Substitutions in a minibinder against ribosomal protein uL24

An exposed leucine sits among charged side chains on a strand of the target, large ribosomal subunit protein uL24 from Nitrosococcus oceani. A 63-residue helical minibinder was modelled against this surface. All structures and effects here came from computation and remain unverified by measurement.

Target: MRRVRVGDEVIVTAGRSKGKQGKILRILGDERVIVQDVNMVKRHTRPNPTANKPGGIIEREASIHISNVMLYNPATEKGDRIGFRRLEDGRKVRYFKSNDEIIDV

Starting binder: MSKRERELAEALRYWREEYAEAGVSPEEFERYVIEVLQQGPKTVSEAYDLFEAVLERVVEARQ

Predicted starting complex, target first:
């Protein structure tokens, strides 16, 4: 079961973006994520008149390694580790370890 | 298809598009893929960092 999903709020725990927080926009392969407003890089884009793109320098989130993020627990207002458990109805869910609160409802 | 092969294929699809946006042709991209792989990344995730570094160099050289 994957630790993170698109839309999760996460906090960066290492690297030049340490301390920044945002939602996961995309998951790349098994080990890389793109997080909103995290690890911003400048891209020089070429003009594409067919798509009405004039070209220029844009900022875009670059991927970071999944080991450098933790899920954000809104109840504690901190990054938190998660666990997995099976509910009585058979569903596997993620839960925050600090307060045992179920993440997946 | 193996786990590594799936991850590599996804990485190549992602980076091909990033390089194309910067004006790198498919033929040029193929040569940059060889360059990245020749640096000997131990994992596909490590290759992401190499592709980023190579793209930064390519973009700067074209200014």
């Amino acid at each position: 079961m994957r630790r993170v999903r698109v839309g999760d709020e996460v906090i960066v725990t290492a690297g030049r973006s340490k301390g920044k927080q945002g939602k996961i926009l995309r998951i790349l392969g098994d080990e890389r994520v793109i997080v909103q407003d995290v690890n911003m890089v400048k891209r020089h884009t070429r003009p594409n008149p067919t798509a009405n793109k004039p070209g220029g320098i844009i900022e875009r989130e670059a991927s970071i390694h999944i080991s450098n993020v933790m899920l954000y627990n809104p109840a504690t207002e901190k990054g938190d580790r998660i666990g997995f458990r099976r509910l009585e109805d058979g569903r596997k869910v993620r839960y925050f370890k600090s307060n045992d609160e179920i993440i997946d409802v | 298809m193996s786990k590594r092969e799936r991850e590599l294929a996804e990485a190549l699809r992602y980076w091909r598009e990033e390089y194309a946006e910067a004006g790198v042709s498919p033929e040029e991209f193929e040569r940059y893929v060889i360059e990245v792989l020749q640096q000997g990344p131990k994992t596909v995730s490590e290759a992401y960092d190499l592709f980023e570094a190579v793209l930064e160099r390519v973009v700067e050289a074209r200014q």

Each mutant was compared with the template, meaning the best design up to that point.

The first mutant combined K3→R in helix 1, where lysine paired with target D30, and E56→Q in helix 3, where glutamate had no stable partner. It ranked higher and became the template. R3 kept the salt bridge, and Q56 hydrogen-bonded to the backbone of target K42. Either substitution could have been responsible.

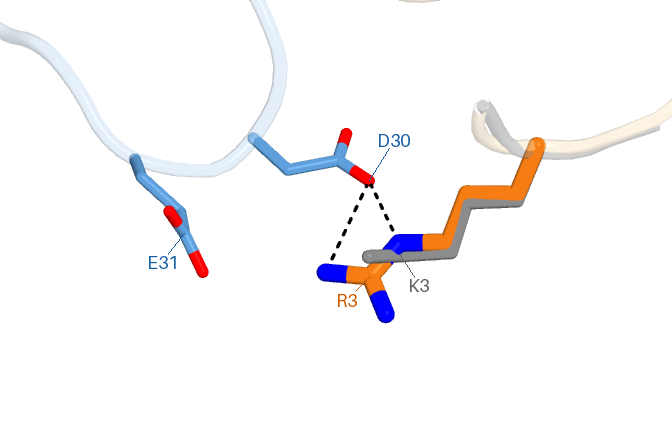
K3→R beside target D30 and E31, with the old side chain gray, the new one orange and target residues blue. These views use one predicted model apiece and draw its polar contacts as dashes; a bond that most other predictions lack is treated as absent in the text.

E7→Q neutralized a helix 1 glutamate lying against the like-charged target D30. The predicted effect was probably negative. Glutamine only grazed target D30 and E31, so relieving the repulsion may not have repaid the lost contact.

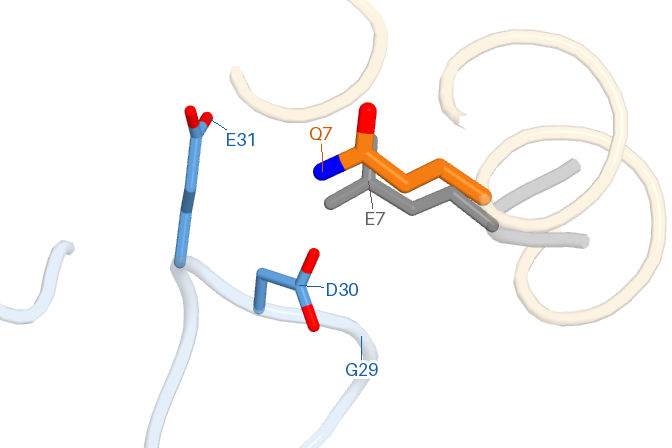
E7→Q near target G29, D30 and E31.

E7→D shortened the same neighbor of target D30 while keeping its charge. Predicted affinity rose, and D7 was retained. It nestled against target G29 and D30 and hydrogen-bonded to the D30 backbone, suggesting that a well-placed acceptor outweighed the nearby like charge.

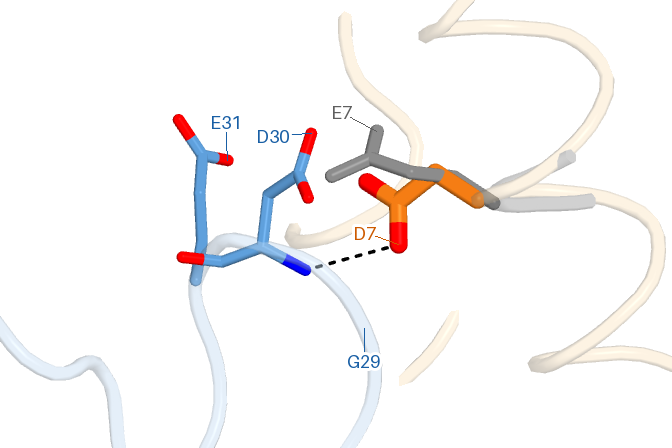
E7→D near target G29, D30 and E31.

E21→S trimmed a helix 1 residue that touched target T45, paired with R60 and shared a backbone hydrogen bond with R46. The result was a predicted loss. Only the backbone bond survived, presumably because serine is uncharged and too short for the other contacts.

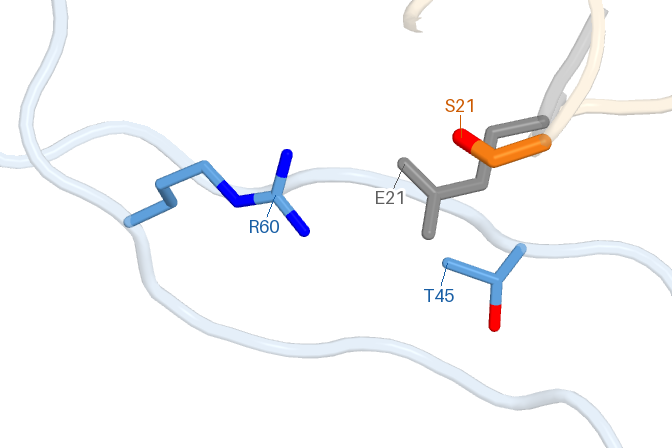
E21→S with target T45 and R60.

In helix 3, Y48→Q replaced a ring resting on target L28 and R32. Predicted affinity fell sharply, and the binder could no longer be placed reliably. The flat ring probably covered the leucine and the arginine's stem in a way glutamine could not.

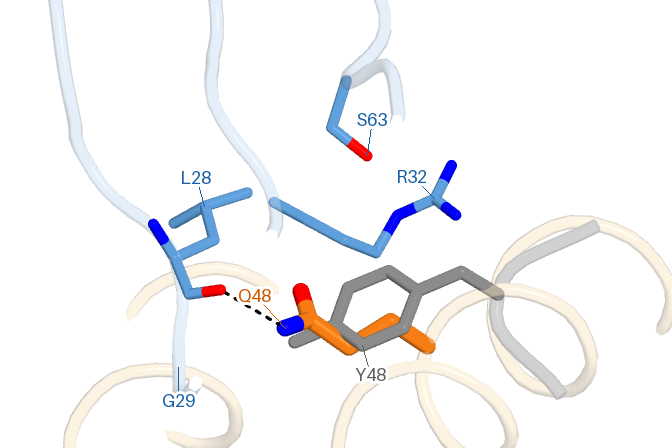
Y48→Q amid target L28, G29, R32 and S63.

E21→Y and Q56→D came together, altering the partner of target T45, R46 and R60 and a glutamine that now just brushed target K42. This mutant ranked far lower. Y21 lay against target T45 and I58 without the R60 salt bridge or R46 bond, while D56 paired with target R43. Binder D7 also lost its hold on target D30. The losses may have dominated, but neither substitution was tested alone.

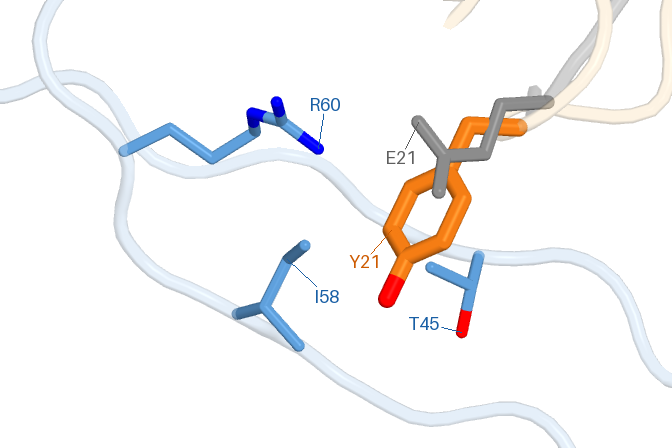
E21→Y with target T45, I58 and R60.

A22→T enlarged a helix 1 alanine that skimmed target H44, T45 and R46. Predicted binding was essentially unchanged, so alanine stayed. Threonine leaned on target H44, apparently too modest a contact to matter.

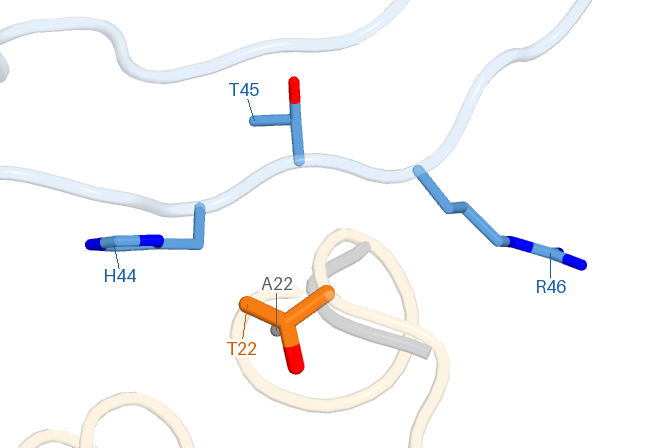
A22→T beside target H44, T45 and R46.

At the binder's C-terminus, Q63→F removed a hydrogen-bond partner of target H44. The mutant ranked level with the template and was set aside. Phenylalanine found no lasting contact, which suggested that the terminal bond contributed little.

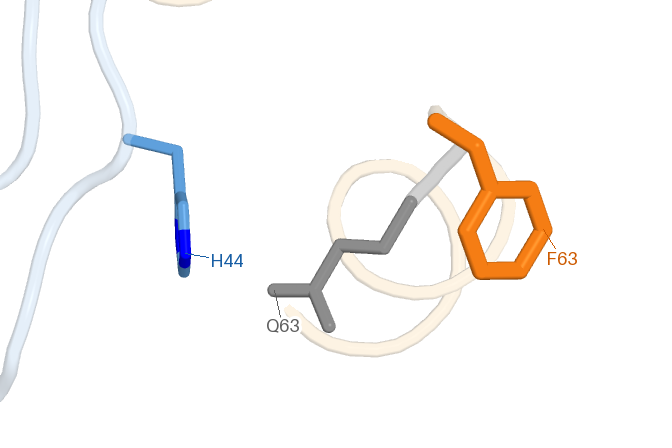
Q63→F with target H44.

A22→E put a longer, acidic side chain in place of the alanine bordering target H44, T45 and R46. It gave a slight predicted gain and was carried forward. E22 lay along target R43 and H44, hydrogen-bonding to both the backbone and side chain of H44, likely thanks to reach that threonine lacked. Meanwhile, binder E21 let go of target T45 and R46, perhaps limiting the benefit.

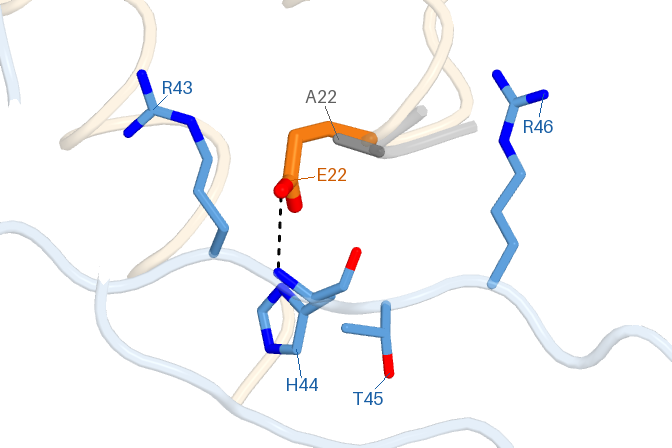
A22→E beside target R43, H44, T45 and R46.

W15→Y shrank a helix 1 aromatic that had marginal contact with target R43. It was predicted to boost binding and joined the template. Y15 had no consistent target partner, so its own contacts offered no explanation. The effect may have been indirect, since binder Y14 gained contact with target I34, and binder E10 with target G29.

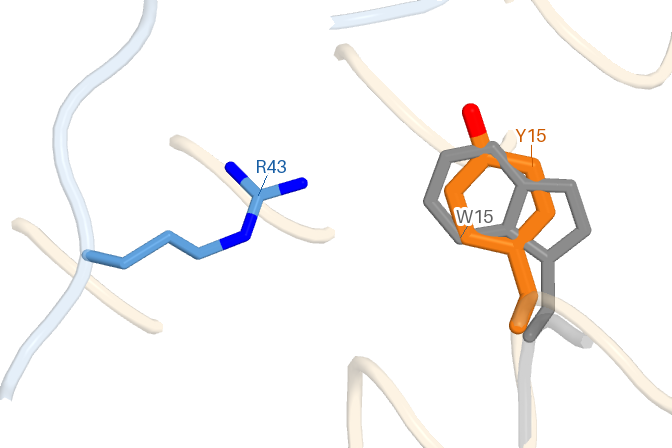
W15→Y with target R43.

E21→S was then repeated on this template, where the glutamate held only its salt bridge to target R60. Predicted affinity hardly moved, and E21 stayed. Serine made no persistent contact. With binder E22 now attached next door and E21 already doing less, there was plausibly less to lose than before.

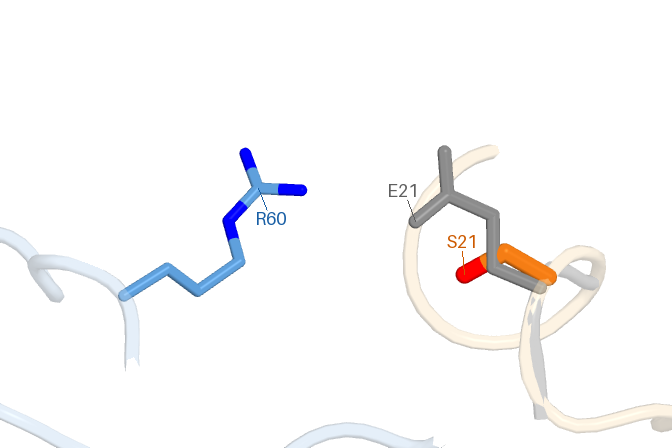
E21→S with target R60.

The next mutant paired Y14→V, at a helix 1 ring covering target R26, L28 and I34, with L55→D, at a helix 3 leucine against target R43. A large predicted loss followed, with no dependable model of the complex. Both substitutions removed nonpolar surface, a likely cause, though their shares could not be separated.

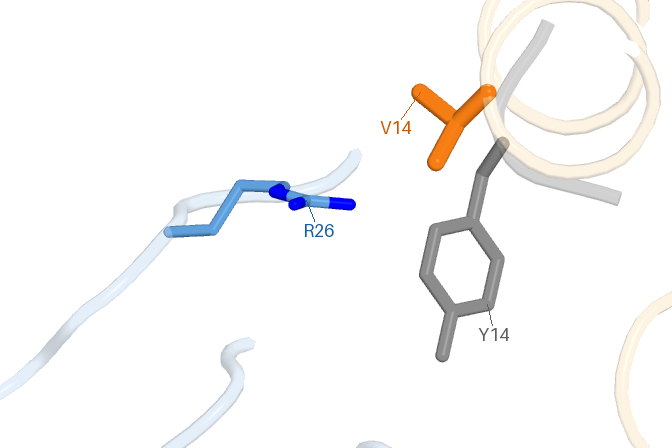
Y14→V near target R26, with the old binder laid onto the new pose.

D7→K reversed the charge of the binder aspartate bonded to the backbone of target D30. It was predicted to diminish binding. Lysine formed a salt bridge with D30 but gave up the backbone bond, and binder Y14 slipped off target I34. Together with the glutamine and aspartate results, this suggested that fit to the backbone mattered more here than charge pairing.

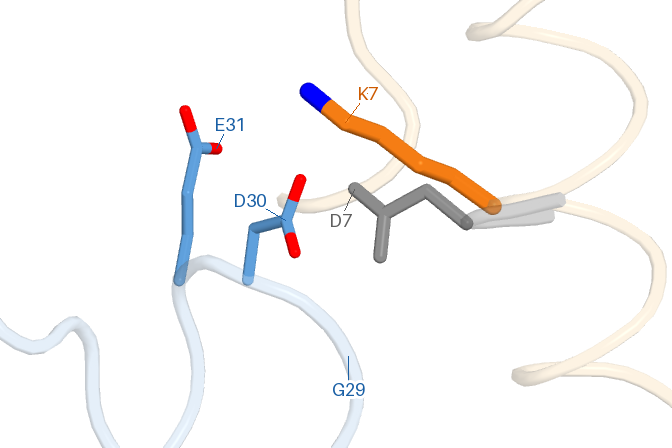
D7→K near target G29, D30 and E31.

Y48→W enlarged the binder ring lying on target L28 and R32. The mutant ranked lower. Tryptophan kept both contacts and new salt bridges appeared elsewhere, but binder D7 disengaged from target D30. The extra bulk may have shifted the binder, so size seemed to matter as well as aromatic character.

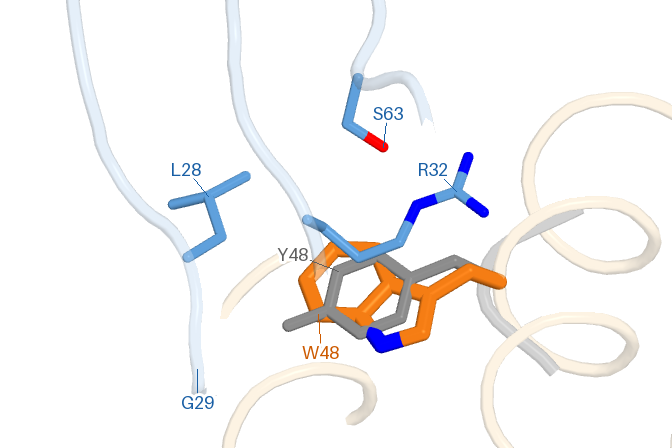
Y48→W amid target L28, G29, R32 and S63.

E10→T and Q56→Y changed binder residues that touched target G29 and V41, respectively. The predicted effect was about neutral, and neither was kept. T10 only grazed target L28 and G29, and Y56 had no regular partner, hinting that the original contacts were peripheral.

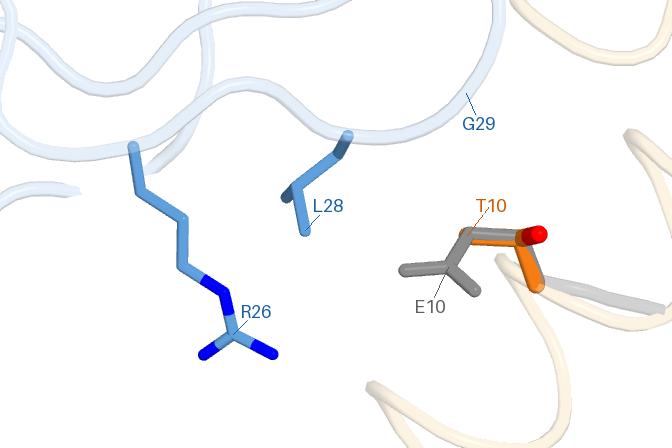
E10→T near target R26, L28 and G29.

Y14→E placed an acid where the binder's ring had covered target R26, L28 and I34. The predicted effect was strongly negative, and no trustworthy binding geometry emerged. Despite the nearby arginine, a carboxylate probably suited the leucine and isoleucine poorly, since burying a charge costs it its water.

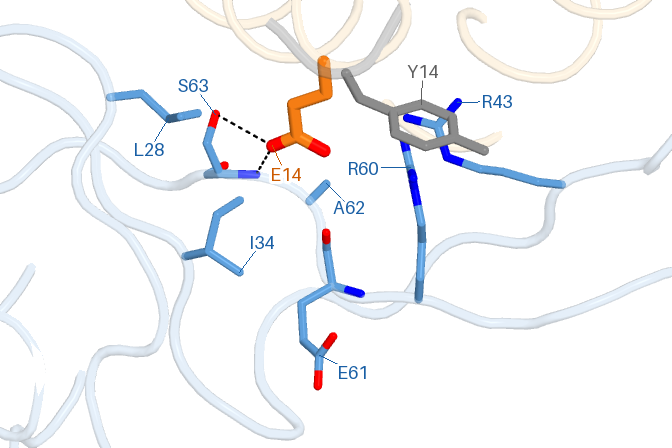
Y14→E with target L28, I34, R43 and R60, the old binder laid onto the new pose.

The best design was the W15→Y mutant, which also carried K3→R, E7→D, A22→E and E56→Q. It ranked far higher than the starting binder and had a confidently predicted interface.

Final binder: MSRRERDLAEALRYYREEYAEEGVSPEEFERYVIEVLQQGPKTVSEAYDLFEAVLQRVVEARQ

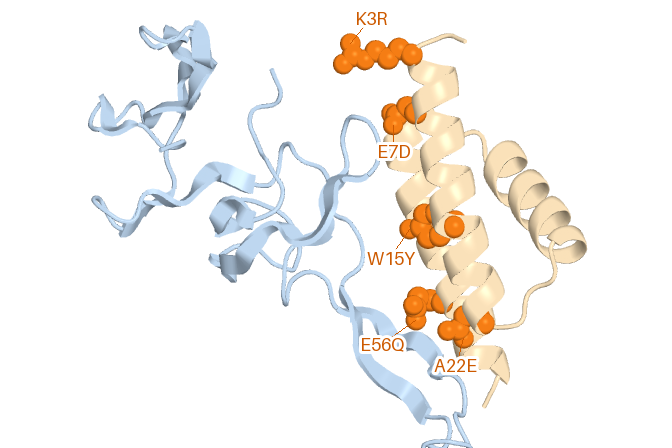
The final complex, target pale blue and binder pale orange, with side chains that differ from the start as orange spheres.

Above all, the predictions favored tyrosines at binder positions 14 and 48, both covering target L28, with the first extending to R26 and I34 and the second to R32. They also favored a short aspartate at 7 for the target D30 backbone, tyrosine over tryptophan at 15 and, slightly, a glutamate at 22 reaching target H44. Binder E18, D49 and E52 paired with target arginines in both the starting and final models but were never varied. Positions 10 and 63 looked tolerant, as did 21 toward serine in the later template.

The predictions argued against swapping either interface tyrosine for a smaller polar residue, enlarging position 48 to tryptophan, or trading the backbone hydrogen bond at position 7 for a salt bridge.